Biochemist: The surface this antibody Fv covers is a patch of helices and loops on a bacterial HTH arsR-type domain-containing protein.

Target: MDSSHAVRALSALSQETRLAVFRLLVRAGSEGLAAGRIAEALGVALPTLSFHLKELAQAGLVTSRAQSRFVIYTADYDQMSALLGFLTENCCRGIAAADPATDACCEPVGACEGTPS

Starting binder: VH: DVQLQESGPSLVKPSQTLSLTCSVTGDSISDGYWSWIRKFPGNRLEYMGFVTFSGKTNYNPSLKSRISITRDTSKNQYYLDLNSVTTEDTATYYCANQTLEYWGQGTLVTVSA VL: DIVLTQSPATLSVTPGNSVSLSCRASQSVEKALHWYQQKSHESPRLLIKYADELESGIPSRFSGSGSGTDFTLSINSVETEDFGMYFCQQVGGLPFTFGGGTKLEIK

Predicted starting complex, target first:
């Protein structure tokens, strides 16, 4: 994932409803949810939700599939992992900890802190 | 194609309950969100509220103590009840799907003694 | 509630000319704004969804633009059947609200 893709993804998530939709779909897993179920779970009107789903899809954060007469939305886990990876790459908890012989950095997600002095 | 049609009385006396029916064909009301909107004399439109596929409702706060939206899935109909009406409730009432692509033709309800 | 202000209130135009109608929101609705046409004794007719998506069956002389708080409905080469009321509606937050309308009339 490059910087421009990350900016688009973060911009799409920087709205309260879109963040809630995305987090709900992450919890729903690969099974996903139909738009009516998402709208009801979040207390959002369907036209409002449809707009937000469109924005998330254009940013690459959700996908959809037809299932019978319904459209089922799922979070794109590969794109989510790529975004988290982009944000945490080269997190060495300080520049002085970097090993010139290897470019290894700290453990992923939640481990990035400055070294106490 | 989805079609909606309002029905009910065209004249209601003050303090009574205004009751309207929306009949839906071409779609099941068990599969969507269904709305009531009204247009006052002078061209002001007001979104009144909706009922969901599971029977949950959301009402415009300006109406929440007086409004009830219910449904009968066996008849594929949903309903508006507006309590304690005054002459200020005189309007053309529309039913519509919540995506607002399909509207009924509207029914004028006059509140008059 | 999100207030929508439409201007002008009345717009007189000779058929064949082009016009633009304005809708301004009291806070950002991003692109969650719809445009409707309503003629006398008819129900509203959806023209434009989500600021700029033309509804199926609507003539291509209609177009929409804008995002955030400022929105425009454009009609290229106005035809006689286009005269009537035009309303914007926000669907960004409940309760949904409508503008006060613009009357398009023959000059």
């Amino acid at each position: 994932m490059d910087s421009s893709h990350a900016v688009r993804a973060l911009s799409a998530l920087s709205q309260e409803t879109r963040l809630a939709v995305f987090r709900l779909l992450v919890r729903a897993g690969s099974e996903g949810l139909a738009a009516g179920r998402i709208a009801e779970a979040l207390g959002v009107a369907l036209p409002t939700l449809s707009f937000h789903l469109k924005e998330l899809a254009q940013a690459g954060l959700v996908t959809s599939r037809a299932q019978s007469r319904f459209v089922i939305y799922t979070a794109d886990y590969d794109q989510m992992s790529a975004l988290l990876g982009f944000l945490t790459e080269n997190c060495c908890r300080g520049i002085a900890a970097a090993d010139p012989a290897t470019d290894a950095c700290c453990e992923p997600v939640g481990a990035c802190e400055g070294t106490p002095s | 194609d989805v079609q909606l049609q309002e029905s009910g009385p065209s004249l209601v006396k003050p303090s009574q309950t205004l009751s309207l029916t929306c009949s839906v064909t071409g779609d099941s009301i068990s599969d969507g969100y269904w709305s009531w909107i009204r247009k006052f004399p002078g061209n002001r439109l007001e979104y009144m509220g909706f009922v969901t596929f599971s029977g949950k409702t959301n009402y415009n706060p300006s109406l929440k103590s007086r409004i009830s939206i219910t449904r009968d899935t066996s008849k594929n109909q949903y309903y508006l009840d507006l309590n304690s009406v005054t002459t200020e409730d005189t309007a053309t009432y529309y039913c519509a799907n919540q995506t607002l692509e399909y509207w009924g033709q509207g029914t004028l309800v006059t509140v008059s003694a | 509630d999100i207030v929508l202000t439409q201007s002008p209130a009345t717009l007189s135009v000779t058929p064949g000319n082009s016009v633009s109608l304005s809708c301004r929101a009291s806070q950002s609705v991003e692109k969650a704004l719809h445009w409707y046409q309503q003629k006398s004794h008819e129900s509203p007719r959806l023209l434009i969804k989500y600021a700029d998506e033309l509804e199926s069956g609507i003539p291509s002389r209609f177009s929409g633009s804008g995002s955030g708080t400022d929105f425009t409905l454009s009609i290229n080469s106005v035809e006689t059947e286009d005269f009537g009321m035009y309303f914007c509606q926000q669907v960004g937050g409940l309760p949904f609200t409508f503008g006060g309308g613009t009357k398009l009339e023959i000059k």

Structural biologist: All structures and binding effects here are computed, not measured. Numbering runs sequentially along each chain; H: and L: mark the heavy and light chains, and target residues have no prefix.

Biochemist: The first step swaps H:glutamine 98 to aspartate, L:glutamate 30 to serine and L:alanine 32 to phenylalanine. H:Gln98 contacts Ala45 through Pro47, L:Glu30 pairs with Arg18, and both light-chain residues touch Phe51. How would it fare?

Structural biologist: Likely far worse than the parent sequence, our best design so far. No reliable pose emerges to separate the causes.

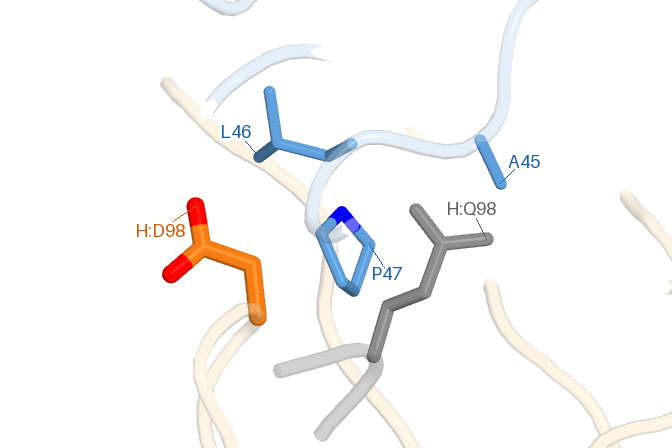
H:glutamine 98 to aspartate near Ala45, Leu46 and Pro47, with the old side chain gray, the new orange and the target blue. Each close-up shows one of several predicted models, with close polar atoms joined by dashes; the description keeps to bonds found in a majority of the models.

Biochemist: How do H:tyrosine 33 to arginine, L:glutamate 53 to arginine and L:valine 91 to leucine alter the interaction? The originals contact the Gly36 and Glu40 backbones, Lys54, and Pro47 and Thr48, respectively.

Structural biologist: The predicted interaction is greatly diminished, with no dependable placement. Repulsion between L:Arg53 and Lys54 may contribute.

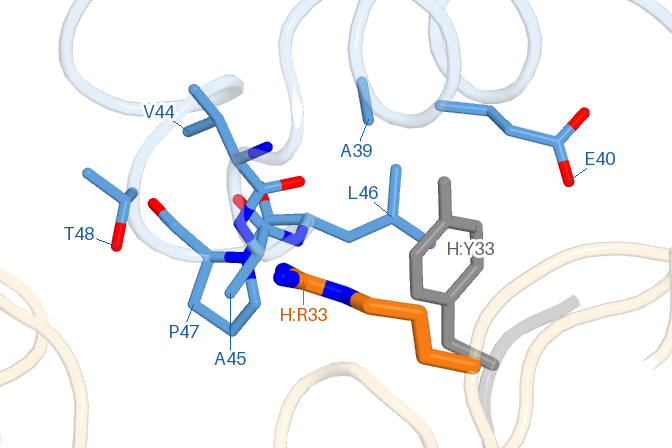
H:tyrosine 33 to arginine, overlaid on the parent pose near Ala39, Glu40 and Leu46.

Biochemist: What happens with H:lysine 56 to arginine and L:leucine 94 to asparagine? The lysine touches Glu40, the leucine Ala45.

Structural biologist: Predicted affinity falls. H:Arg56 gains a salt bridge to Glu40, but L:Asn94 leaves Ala45, and hydrogen bonds to the Gly36 and Leu46 backbones disappear, perhaps outweighing it.

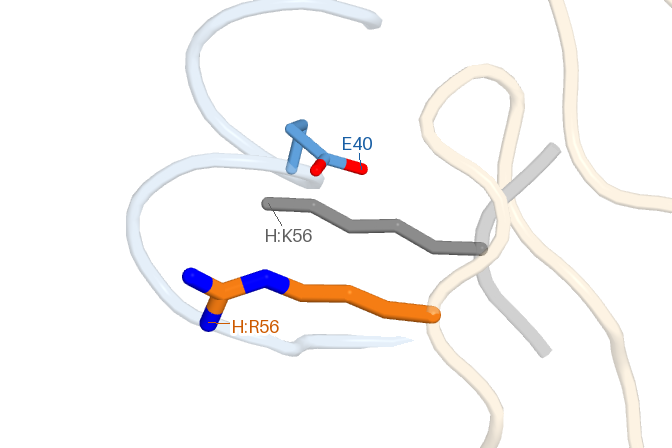
H:lysine 56 to arginine beside Glu40.

Biochemist: Would H:tyrosine 33 to arginine, H:phenylalanine 53 to serine and L:phenylalanine 96 to glutamine hurt? These rings cover Gly36, Arg37, Ala39, Glu40 and Ala45 through Pro47.

Structural biologist: Yes, likely severely. The binding geometry becomes uncertain, plausibly because polar side chains cannot replace that aromatic packing.

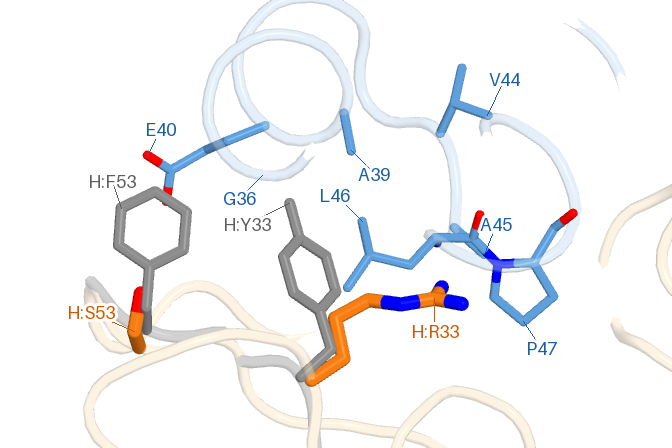
H:tyrosine 33 to arginine and H:phenylalanine 53 to serine, overlaid on the parent pose near Gly36, Glu40 and Leu46.

Biochemist: Do H:serine 54 to asparagine and L:alanine 32 to proline make a stronger binder? The serine hydrogen-bonds to Glu40; the alanine touches Phe51.

Structural biologist: No, weaker, by prediction. Both contacts survive and H:Lys56 gains a salt bridge to Glu40, but H:Tyr33 and H:Thr52 lose their hydrogen bonds, suggesting a disturbed fit against the helix.

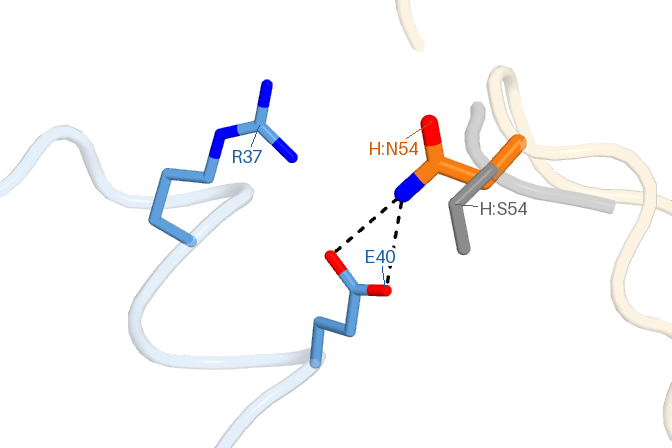
H:serine 54 to asparagine near Arg37 and Glu40.

Biochemist: How would L:glutamate 53 to aspartate and L:phenylalanine 96 to tyrosine fare? The glutamate pairs with Lys54; the ring rests against Ala45 and Pro47.

Structural biologist: Likely worse. L:Tyr96 adds hydrogen bonds to Thr48, but H:Gln98 loses its bond to Leu46, and aspartate seems too short to hold Lys54.

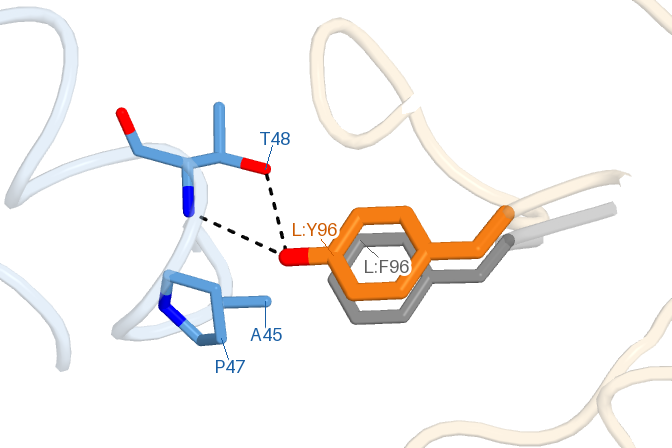
L:phenylalanine 96 to tyrosine near Ala45, Pro47 and Thr48.

Biochemist: How do H:serine 54 to lysine and L:glutamate 53 to glutamine, replacing partners of Glu40 and Lys54, alter binding?

Structural biologist: Computed binding is sharply diminished, without a trustworthy pose. Lysine may crowd the serine's site, and neutral glutamine cannot form a salt bridge.

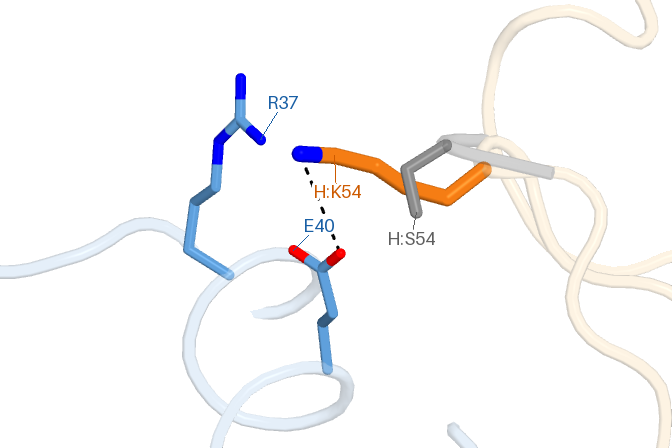
H:serine 54 to lysine near Arg37 and Glu40.

Biochemist: Take H:glutamine 98 to alanine, H:threonine 99 to leucine and L:lysine 31 to phenylalanine. Glutamine bonds to Leu46's backbone, threonine grazes Pro47, and lysine touches Phe51. What happens to affinity?

Structural biologist: It is predicted to fall. Both new heavy-chain residues meet Leu46, H:Leu99 covers Pro47, and L:Phe31 keeps Phe51. Lost backbone hydrogen bonds to Leu46 and Gly36 may cost more than this packing returns.

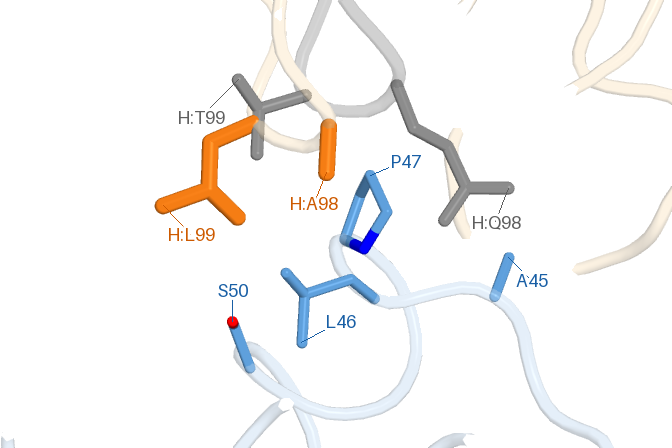
H:glutamine 98 to alanine and H:threonine 99 to leucine near Leu46 and Pro47.

Biochemist: Would L:alanine 32 to leucine and L:glycine 92 to alanine hurt? L:Ala32 touches Phe51, and L:Gly92 just brushes Thr48.

Structural biologist: No, they are expected to help, and this becomes the parent sequence. L:Leu32 reaches both Thr48 and Phe51 while L:Ala92 stays marginal. Fuller hydrophobic packing is plausible, though neither swap is tested alone.

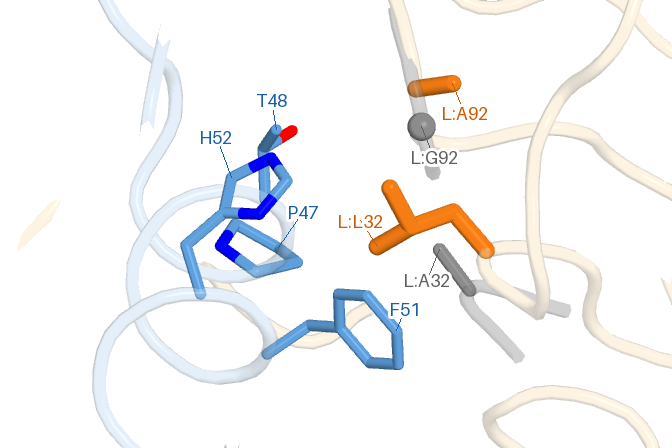
L:alanine 32 to leucine and L:glycine 92 to alanine near Thr48 and Phe51.

Biochemist: Is binding stronger with H:serine 54 to lysine and H:glutamine 98 to tyrosine? The serine bonds to Glu40; the glutamine now lies against Leu46.

Structural biologist: No, it is modelled as far weaker, with no convincing placement. Both steps containing H:Lys54 fare badly, hinting at limited room there.

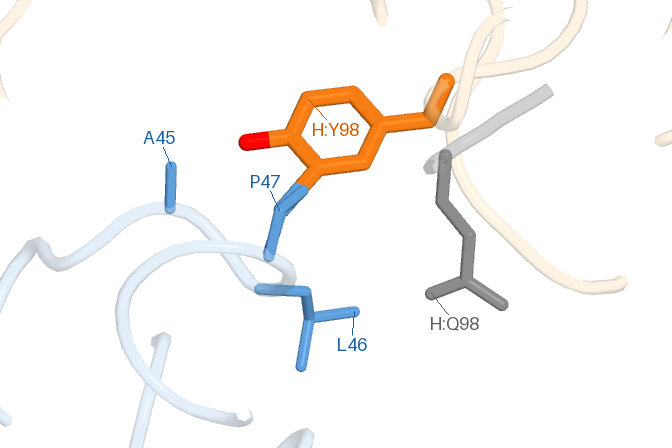
H:glutamine 98 to tyrosine near Ala45, Leu46 and Pro47.

Biochemist: How would H:tyrosine 33 to phenylalanine and L:tyrosine 50 to leucine fare? H:Tyr33 currently touches Ala39 and Leu46; L:Tyr50 covers Pro47 and Phe51 and bonds to Pro47's backbone.

Structural biologist: Likely worse. H:Phe33 retains its packing and adds Glu40, but L:Leu50 keeps only Phe51. Releasing Pro47 may be the cost.

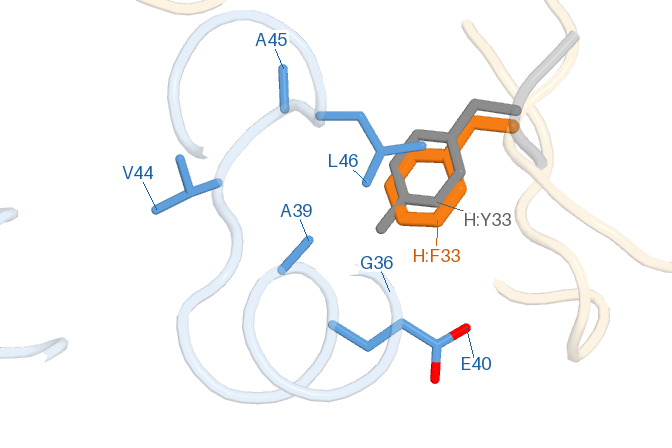
H:tyrosine 33 to phenylalanine near Ala39, Glu40 and Leu46.

Biochemist: How do H:serine 30 to alanine, H:threonine 99 to tyrosine and L:valine 29 to isoleucine alter the interaction? The threonine skims Pro47; the others make no lasting contact.

Structural biologist: The predicted interaction is enhanced, and all three carry forward. H:Tyr99 lies against Leu46 and Pro47 while the others remain off the target, so the ring probably contributes, though indirect effects are possible.

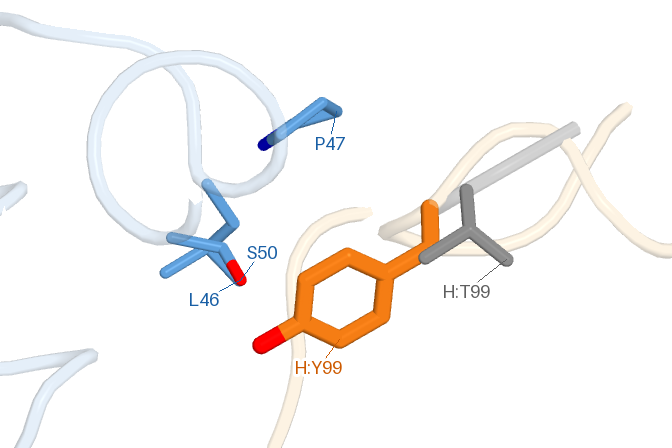
H:threonine 99 to tyrosine near Leu46, Pro47 and Ser50.

Biochemist: What happens with H:glutamine 98 to asparagine and L:valine 91 to alanine? Glutamine touches Leu46; valine touches Pro47 and bonds through its backbone to Thr48.

Structural biologist: Computed affinity rises, and both join the parent sequence. H:Asn98 hydrogen-bonds to Leu46's backbone, while L:Ala91 gives up Pro47 but keeps the Thr48 bond. The smaller pair may seat the target's loop better.

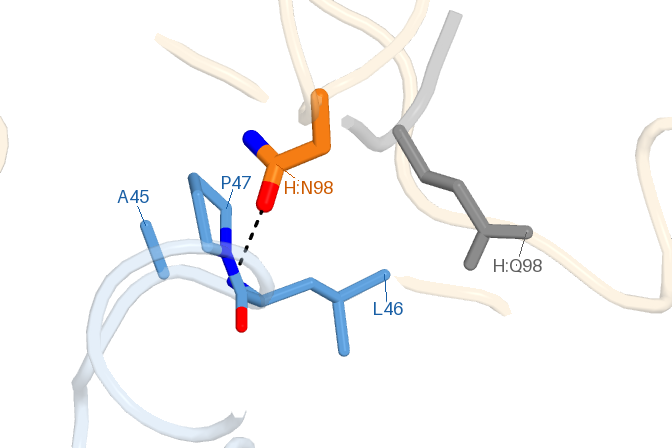
H:glutamine 98 to asparagine near Ala45, Leu46 and Pro47.

Biochemist: Would H:phenylalanine 53 to leucine, H:asparagine 98 to aspartate and H:tyrosine 99 to histidine hurt? Phenylalanine covers Gly36 and Arg37, asparagine holds Leu46, and tyrosine now also bonds to Ser50.

Structural biologist: Yes, they likely hurt. H:His99 preserves the tyrosine's contacts, but H:Leu53 loses Arg37, and H:Asp98 loses the backbone bond, perhaps because aspartate lacks an amide donor.

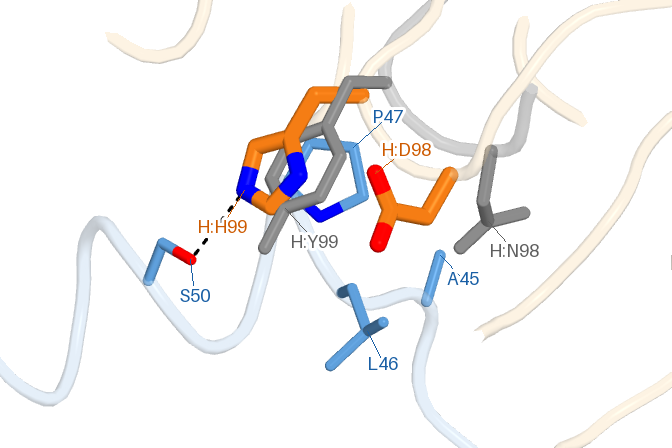
H:tyrosine 99 to histidine and H:asparagine 98 to aspartate near Leu46, Pro47 and Ser50.

Biochemist: Is binding stronger with H:tyrosine 99 to phenylalanine and L:leucine 32 to phenylalanine? The tyrosine contacts Leu46, Pro47 and Ser50; the leucine touches Phe51.

Structural biologist: No, far weaker in the prediction. H:Phe99 still packs but cannot bond to Ser50, L:Phe32 adds Thr48 and His52, and H:Asn98 loses its Leu46 bond. The bulkier light-chain residue may shift the interface.

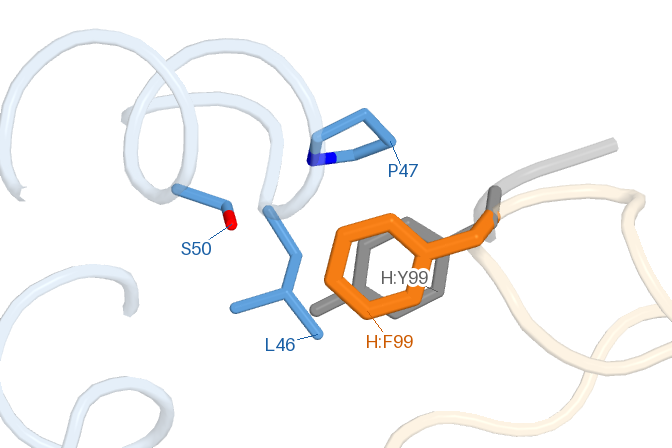
H:tyrosine 99 to phenylalanine near Leu46, Pro47 and Ser50.

Biochemist: From those same parent contacts, how would H:tyrosine 99 to isoleucine and L:leucine 32 to phenylalanine fare?

Structural biologist: Likely far worse, with the pose unresolved. Every step containing L:Phe32 does poorly, which suggests crowding, although other swaps always accompany it.

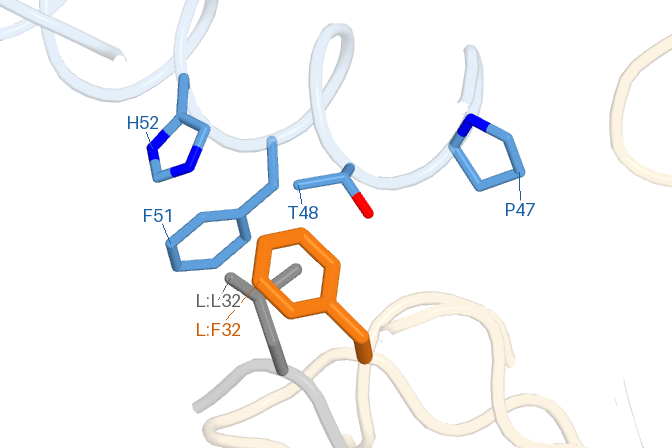
L:leucine 32 to phenylalanine near Thr48, Phe51 and His52.

Biochemist: Which design is best overall?

Structural biologist: The one carrying H:Ala30, H:Asn98, H:Tyr99, L:Ile29, L:Leu32, L:Ala91 and L:Ala92. It is predicted to be far better than the start, with a confidently modelled interface.

Its sequence: VH: DVQLQESGPSLVKPSQTLSLTCSVTGDSIADGYWSWIRKFPGNRLEYMGFVTFSGKTNYNPSLKSRISITRDTSKNQYYLDLNSVTTEDTATYYCANNYLEYWGQGTLVTVSA VL: DIVLTQSPATLSVTPGNSVSLSCRASQSIEKLLHWYQQKSHESPRLLIKYADELESGIPSRFSGSGSGTDFTLSINSVETEDFGMYFCQQAAGLPFTFGGGTKLEIK

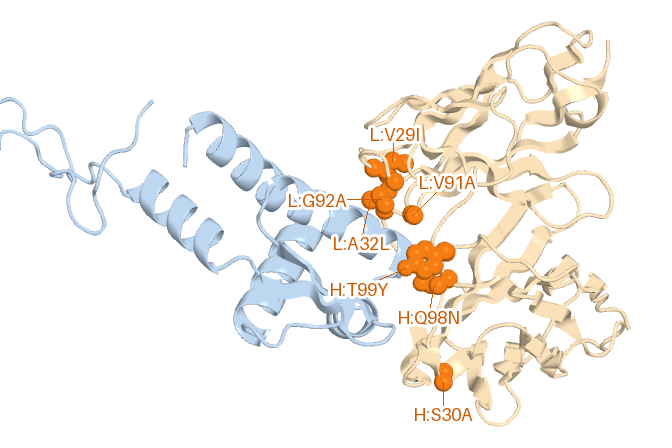
The final complex, with the target pale blue, the binder pale orange and changed side chains as orange spheres.

Biochemist: What does this target want from a binder?

Structural biologist: Along the Gly36 to Glu40 helix, the predictions favor aromatic H:Tyr33 and H:Phe53, with the small hydroxyl residues H:Thr52 and H:Ser54 bonding to Glu40. From Ala45 to Phe51, they favor a short amide at H:Asn98, hydrogen-bonding rings at H:Tyr99 and L:Tyr50, nonpolar L:Leu32 and L:Phe96, and small L:Ala91. Acidic H:Asp31, L:Glu30 and L:Glu53 pair with Arg69, Arg18 and Lys54, respectively.

They disfavor designs with H:Arg33, H:Lys54, H:Asp98 or L:Phe32, or without L:Glu53, though all these lessons come from combined swaps. Added contacts do not appear to pay when hydrogen bonds to the target's backbone are lost with them.